Interviewer: The target is a YCII-related domain-containing protein: MQYMMVIYETAEAHAKQKDPARAGAYWGGWGAYVEAIRASGIMLEGHGLLPPETATTLRITDGRREVQDGPFADTKERLAGYFVIEVPDLDTALDWAARCPAAAEGAVELRPVMPPVQEPGGAA

The starting design is an 85-residue minibinder: NDLVIRVGDVPVKIGPRPSPEAEEAWRRAEEILARLLAAESDEERARLIAEFFELEDVIVEDALRRQRERREARQAAGGTSSPAR

Predicted structure:
Amino acid sequence: MQYMMVIYETAEAHAKQKDPARAGAYWGGWGAYVEAIRASGIMLEGHGLLPPETATTLRITDGRREVQDGPFADTKERLAGYFVIEVPDLDTALDWAARCPAAAEGAVELRPVMPPVQEPGGAA
Amino acid sequence: NDLVIRVGDVPVKIGPRPSPEAEEAWRRAEEILARLLAAESDEERARLIAEFFELEDVIVEDALRRQRERREARQAAGGTSSPAR
Repeated sequence: MQYMMVIYETAEAHAKQKDPARAGAYWGGWGAYVEAIRASGIMLEGHGLLPPETATTLRITDGRREVQDGPFADTKERLAGYFVIEVPDLDTALDWAARCPAAAEGAVELRPVMPPVQEPGGAA
Repeated sequence: NDLVIRVGDVPVKIGPRPSPEAEEAWRRAEEILARLLAAESDEERARLIAEFFELEDVIVEDALRRQRERREARQAAGGTSSPAR
């Protein structure tokens, strides 16, 4: 089963990443986590994202493009990155999410990935 | 930070390209992140992350400049929307 692990963090948690007294240990924890998830072979992909202020949101309303500077949702916990993982079940996905440093400083949302769309004629 | 959306099987870049300076900062930041994740001491990590955030500032400033330029272009074209393609 594939899950997307969606990483959310507060602005306060983001600031801790820059604090010289905390940055080394925080990024050490992330380094250990990324190495563990990579070594297990479950990680299909993952990316960190730039701050949400750099986001652009697009809608089409009555045939017209509407463009908003900033993220779609303006919330205290903001999208910071993601992984896509292949694990046997939700309990396994939750075990990995709990080890993520972001779980203590924000949240990790687990969303099952839909089956892939197959080419017509290949689906038989 | 180029975003690419597929329209059918054609990739389409979204937004104006980063400046050459921001592209170089992005490449260097990628190298720093690899070293950061491999680092074995908190002192080394602290130095690397300080360098990373300096490079990130360059990248973010350029992204916000491009965002402002697009907003000004939309406003000059008559408001908050453009015709859909």

How does it sit?

Designer: The structures and effects discussed here are a model's predictions, plausible but unverified by experiment. The binder's second helix lies along the target. Its Asp42, Arg45, Ile49 and Phe53 cover a helical patch around target Lys18, Gly24 and Trp27. Its middle rests on target Leu50, Pro51 and Thr54, and binder Arg71 forms a salt bridge with target Asp69. This design is our first reference.

Interviewer: Binder Ser81, in the tail, has no stable target contact. I'm tempted to drop Ser81Trp from the panel. Would I miss a better binder?

Designer: No, predicted binding is about the same. The tryptophan reaches target Arg65, apparently to little benefit.

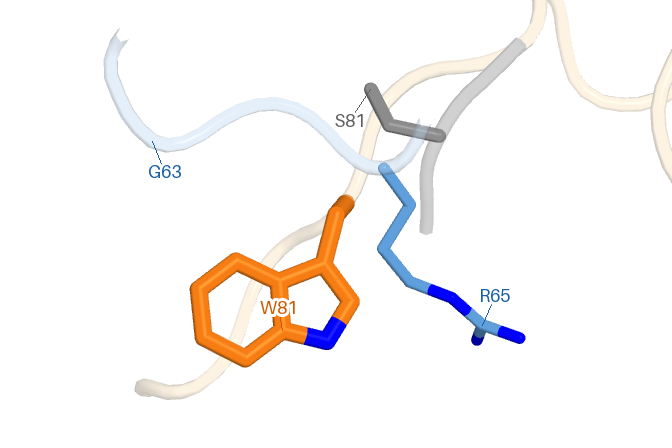
Ser81Trp near target Gly63 and Arg65, with the old side chain gray, the new one orange and target residues blue. The close-ups each come from a single predicted structure, whose polar contacts are dashed; the text counts only contacts that most of the models share.

Interviewer: Binder Gln67 hydrogen-bonds to the backbone of target Glu53 and Ala55 and lies against Asp69. Briefly: Gln67Gly and binding?

Designer: The model says it impairs it. The hydrogen bonds vanish, the pose shifts and binder Leu64 leaves target Thr54, although binder Arg70 pairs with target Asp69. Glutamine probably anchors the helix, which glycine may also loosen.

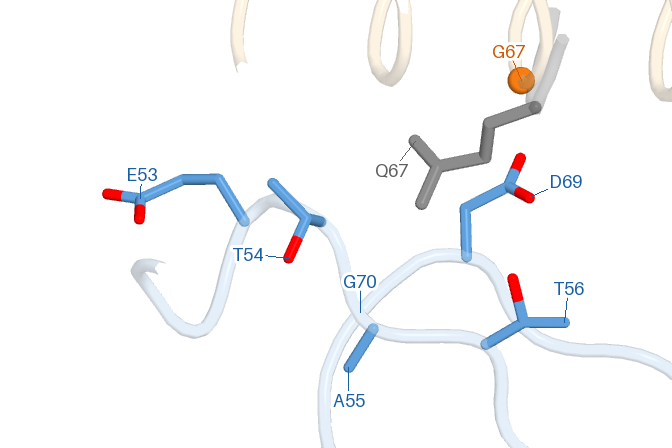
Gln67Gly beside target Glu53, Ala55 and Asp69.

Interviewer: Ala34, in the binder's first helix, makes no lasting target contact. Could Ala34Glu boost affinity?

Designer: No, it is predicted to stay level. The glutamate also lies outside the interface, and a new salt bridge from binder Asp57 to target Lys18 brings no evident gain.

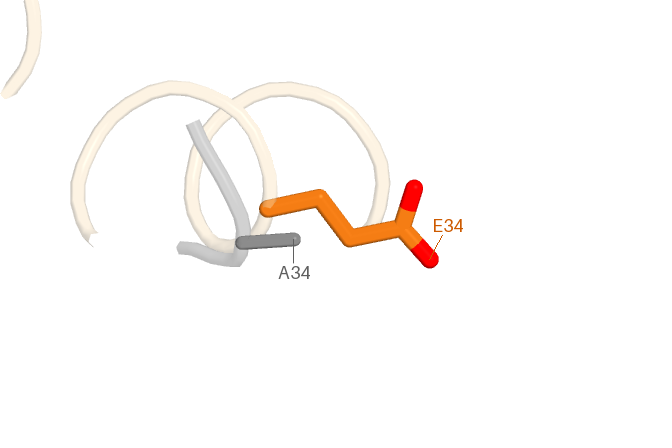
Ala34Glu, with no target residue close enough to draw.

Interviewer: Binder Arg45 lies over target Gly24 and Gly28. Would skipping Arg45Ile mean missing a better binder?

Designer: No, computed binding is similar. Isoleucine meets target Gly24 and Trp27, and binder Leu33 and Leu37 reach that tryptophan, while binder Asp42 loses its contact. The gains and losses may cancel.

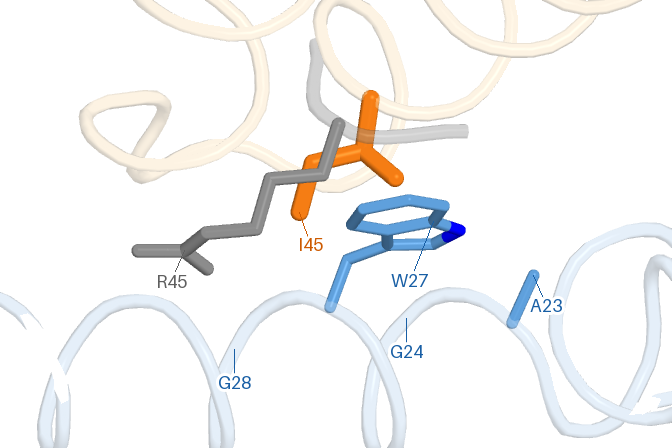
Arg45Ile near target Gly24, Trp27 and Gly28.

Interviewer: Binder Asp42 rests on target Gly24. In brief, Asp42Tyr and binding?

Designer: Predicted to weaken it. Tyrosine still touches target Gly24 and finds no additional partner. Glycine leaves the target's backbone exposed, and a bulky ring may fit poorly so close to it.

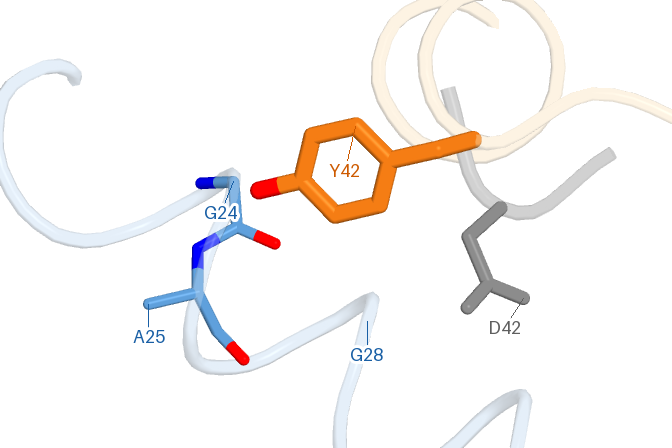
Asp42Tyr near target Gly24, Ala25 and Gly28.

Interviewer: Take that same Asp42 and the unengaged binder Ser81. Could Asp42Asn/Ser81Trp boost affinity?

Designer: Yes, predicted binding improves, and this mutant becomes the reference. Asn42 stays on target Gly24. Trp81 now lies against target Thr56 and Val67 and hydrogen-bonds to Asp69, whose backbone pairs with that of binder Ser82. Binder Arg74 leaves target Val67. The tail seems better secured as a strand, but Ser81Trp alone is neutral, so the gain may come from Asn42 or from the combination.

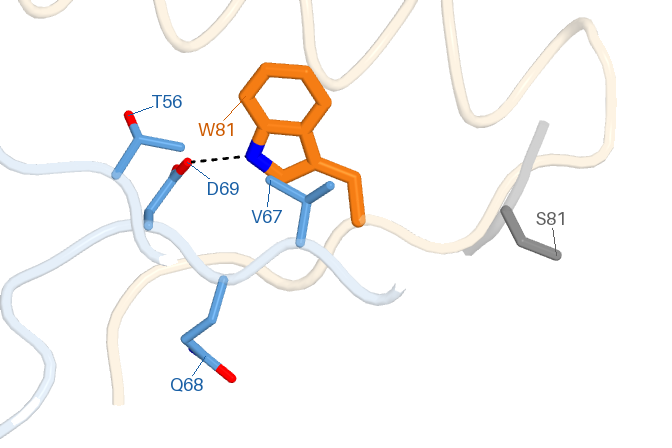
Ser81Trp in the double mutant, beside target Thr56, Val67 and Asp69.

Interviewer: Binder Leu64 touches target Glu53 and Thr54. If I drop Leu64Val, do I lose a better binder?

Designer: No, drop it; modelled binding declines. Valine keeps only target Glu53, and the tail loses contacts with target Asp69. Its shorter reach and lower helix preference could both matter.

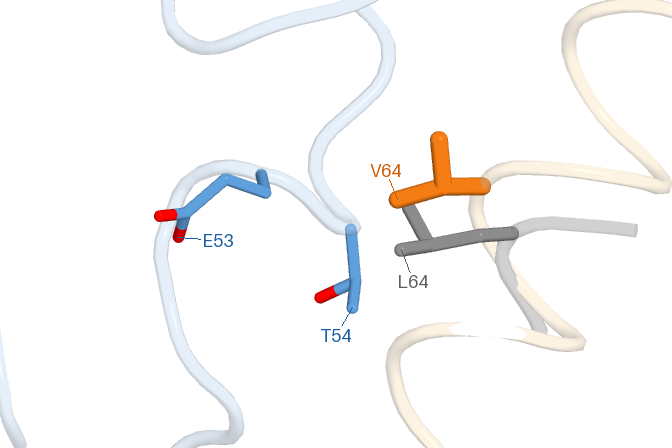
Leu64Val beside target Glu53 and Thr54.

Interviewer: Binder Arg74, late in the second helix, now sits near target Arg65. Briefly: Arg74Tyr and binding?

Designer: It improves in the prediction, so Tyr74 joins the reference. The ring settles against target Val67, and binder Ser82 gains a backbone hydrogen bond to target Gln68. The mutation probably trades repulsion between positive charges for nonpolar packing.

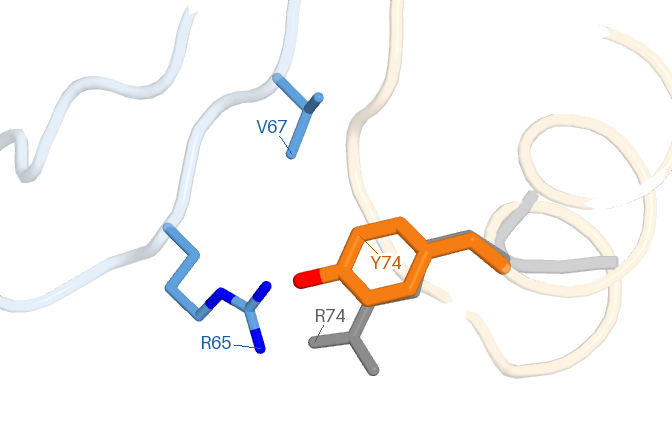
Arg74Tyr near target Arg65 and Val67.

Interviewer: Binder Ala34 still has no target partner. Could Ala34Glu strengthen this reference's binding?

Designer: No, expect about the same binding. Glutamate finds no partner either, which suggests a tolerant position away from the interface.

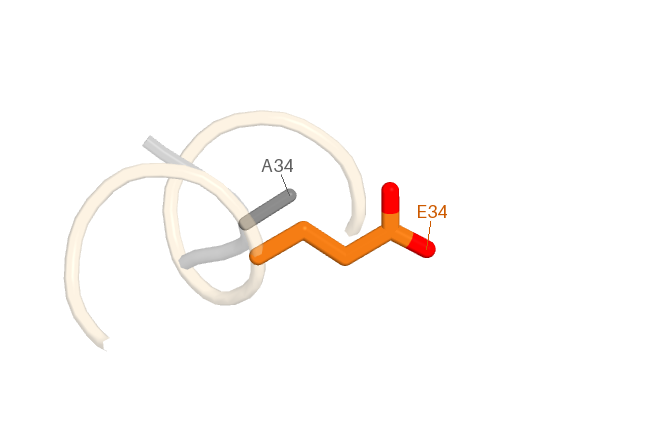
Ala34Glu, with no target residue within drawing range.

Interviewer: Binder Thr80 pairs backbones with target Val67, and binder Trp81 contacts target Thr56, Val67 and Asp69. Would omitting Thr80Ile/Trp81Ser cost me a better binder?

Designer: No, predicted binding falls. Ile80 keeps the pairing and touches target Arg64 and Glu66, but Ser81 retains only target Val67. Losing the indole's packing and hydrogen bond is a plausible cause, though neither mutation is isolated here.

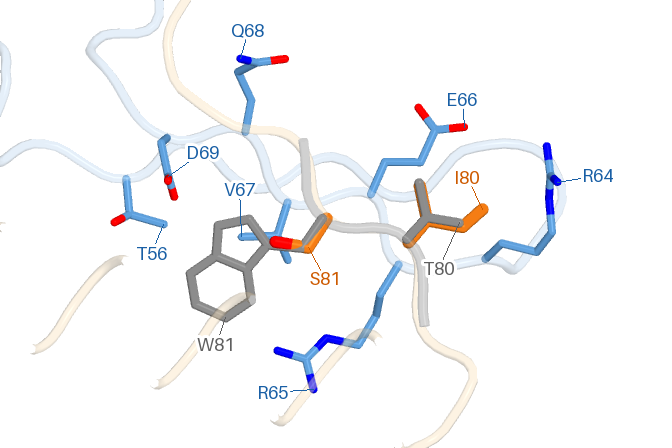
Thr80Ile/Trp81Ser near target Thr56, Glu66, Val67 and Asp69.

Interviewer: The backbone of binder Ser82 hydrogen-bonds to target Val67, Gln68 and Asp69. In short, Ser82Arg and binding?

Designer: No appreciable predicted effect. Those bonds persist, presumably because they don't need the serine side chain. Binder Arg85 adds a salt bridge to target Asp74 without clear benefit.

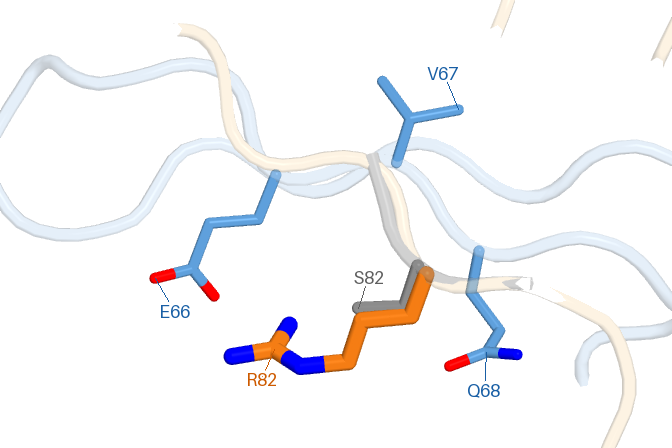
Ser82Arg beside target Glu66, Val67 and Gln68.

Interviewer: Binder Asn42 touches target Gly24 and Ala25. Could Asn42Leu raise affinity?

Designer: No, it is expected to reduce it. Leucine only grazes target Gly24. Together with the tyrosine result, that suggests a compact polar side chain suits this spot.

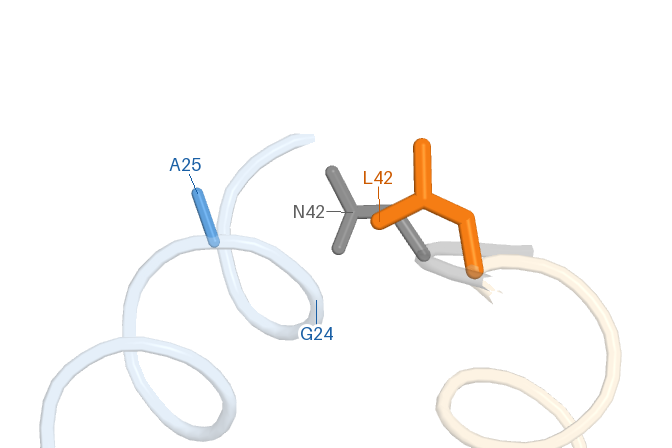
Asn42Leu near target Gly24 and Ala25.

Interviewer: Binder Arg45 still covers target Gly24 and Gly28. I'm tempted to drop Arg45Glu. Would I miss an improvement?

Designer: No, computed binding declines. Glutamate hardly reaches the patch, binder Asn42 loses its contacts, and binder Glu56 leaves target Pro51. A shorter, negatively charged side chain probably covers this flat surface poorly.

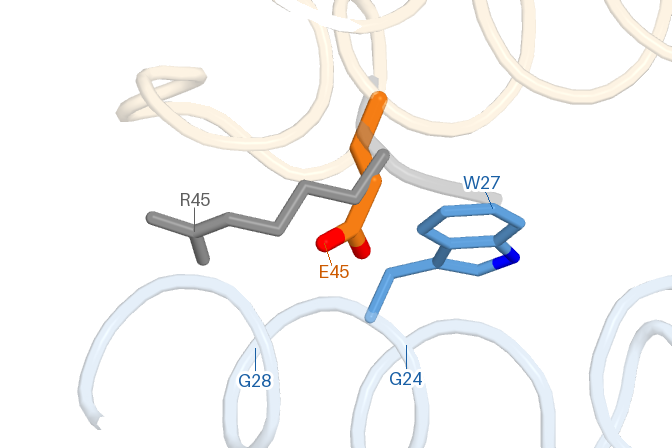
Arg45Glu near target Gly24, Trp27 and Gly28.

Interviewer: Binder Ile49 leans on target Trp27, and the backbone of binder Pro83 hydrogen-bonds to target Gln68. Briefly: Ile49Phe/Pro83Thr and binding?

Designer: Impaired, according to the model. Phe49 still meets target Trp27, but binder Thr83 and Ser82 lack the hydrogen bonds to target Gln68. Crowding by the ring or a looser tail could be responsible; this pair can't separate them.

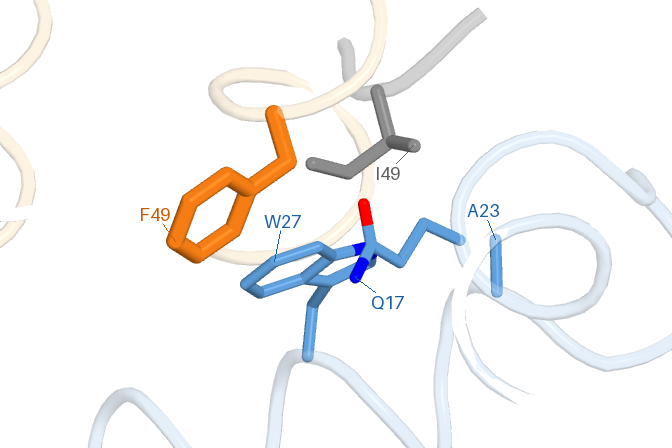
Ile49Phe near target Gln17, Ala23 and Trp27.

Interviewer: Binder Ala84, in the terminal loop, just brushes target Gln68 and Asp69. Could Ala84Thr boost affinity?

Designer: No, modelled binding stays level. Thr84 gains a backbone hydrogen bond to target Asp69, but a bond so near the chain's end may be too exposed to add much.

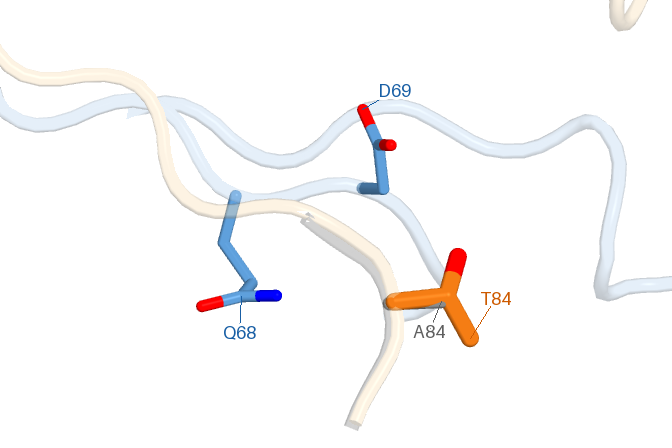
Ala84Thr beside target Gln68 and Asp69.

Interviewer: Binder Leu37 skims target Gly31, while binder Arg45 covers target Gly24 and Gly28. Would dropping Leu37Tyr/Arg45Lys mean missing a better binder?

Designer: No, it is predicted to bind worse. Tyr37 reaches target Arg38, but Lys45 has no stable contact, and binder Asn42 loses its own. Positive charge alone seems insufficient to hold position 45 in place, although the tyrosine could be what displaces it.

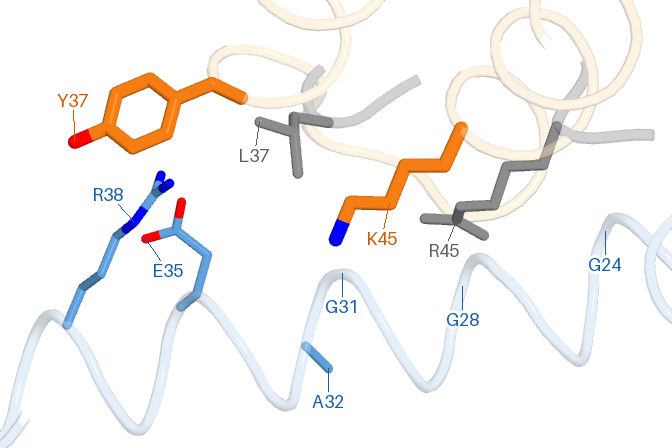
Leu37Tyr/Arg45Lys near target Gly24, Gly28, Gly31 and Arg38.

Interviewer: Now that leucine alone, with its faint touch on target Gly31. Leu37Ala and binding?

Designer: Essentially no computed effect. Alanine makes no lasting contact, and the leucine probably contributes little in this reference. Leu37 stays.

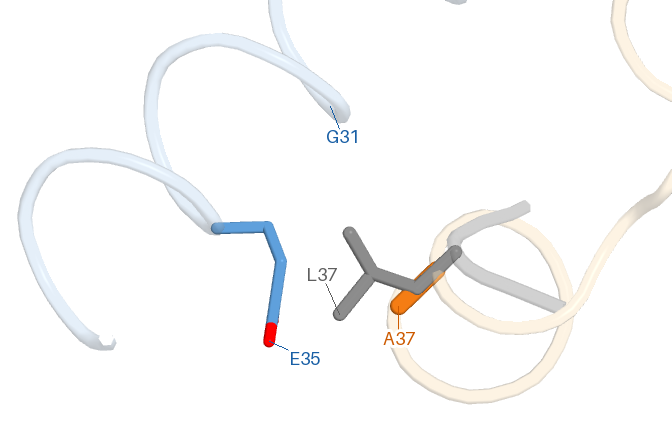
Leu37Ala near target Gly31 and Glu35.

Interviewer: Binder Ile49 sits against target Trp27. Could Ile49Ala boost affinity?

Designer: Yes, it is predicted to, and this becomes the reference. Alanine only brushes target Gln17, Ala23 and Trp27, but binder Leu33 and Leu37 now close onto that tryptophan, and Leu37 also reaches target Trp30. Removing bulk probably lets the first helix approach, which is consistent with the Phe49 double mutant faring worse.

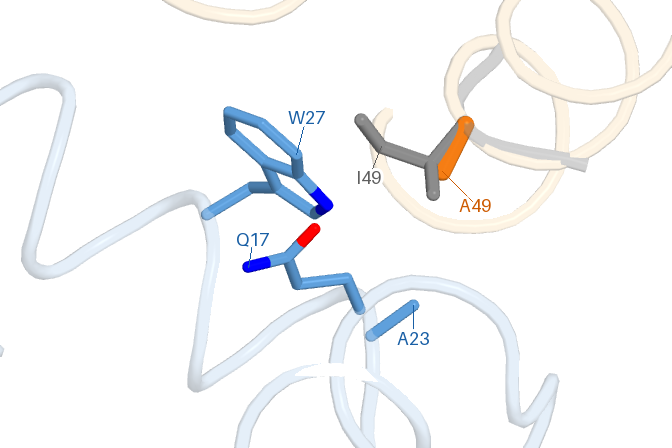
Ile49Ala near target Gln17, Ala23 and Trp27.

Interviewer: Binder Arg45 now touches target Trp27 as well as Gly24 and Gly28. Would I miss a better binder by leaving out Arg45Glu here?

Designer: No, predicted binding declines again. Glutamate keeps only target Gly24. Arginine's long chain and flat, positive tip likely suit the glycines and aromatic ring better than a carboxylate does.

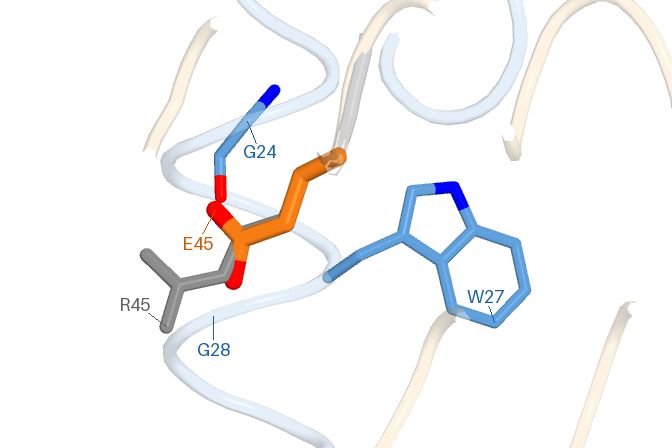
Arg45Glu beside target Gly24, Trp27 and Gly28.

Interviewer: Which design ranks highest overall?

Designer: Asp42Asn/Ile49Ala/Arg74Tyr/Ser81Trp, predicted to bind far better than the start, with a confidently modelled interface: NDLVIRVGDVPVKIGPRPSPEAEEAWRRAEEILARLLAAESNEERARLAAEFFELEDVIVEDALRRQRERREAYQAAGGTWSPAR

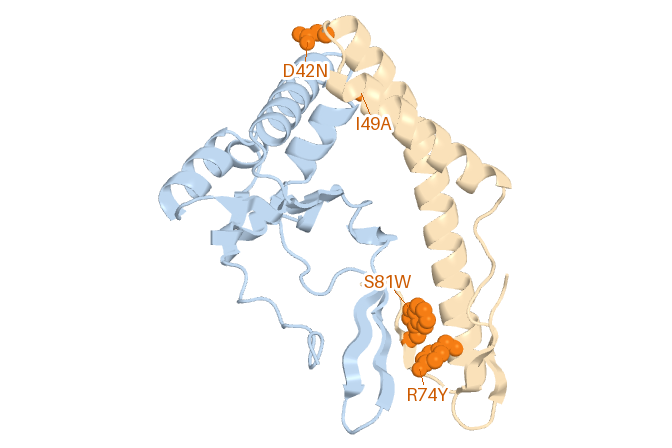
The final complex, with the target pale blue, the binder pale orange and side chains that differ from the start as orange spheres.

Interviewer: So what does this target want from a binder?

Designer: The predictions favor covering three areas. Around target Gly24 and Trp27, they favor compact, polar Asn42 and long Arg45 on the binder, with Phe53 alongside and a small Ala49 that appears to make room for the first helix's leucines. Isoleucine is tolerated at 45 in the starting design, but glutamate there is disfavored, as are leucine and tyrosine at 42.

In the middle, binder Ile59, Val60 and Leu64 supply nonpolar cover for target Leu50, Pro51 and Thr54. Binder Gln67 hydrogen-bonds to the target's backbone, and binder Arg71 pairs with target Asp69. The model disfavors shortening 64 to valine or 67 to glycine.

Along the target strand from Val67 to Asp69, the predictions favor backbone pairing through binder residues 80 and 82, with tryptophan between them in designs carrying Asn42. They prefer tyrosine to arginine at binder 74, perhaps mainly to avoid repelling target Arg65, since the ring is not among the final design's stable contacts.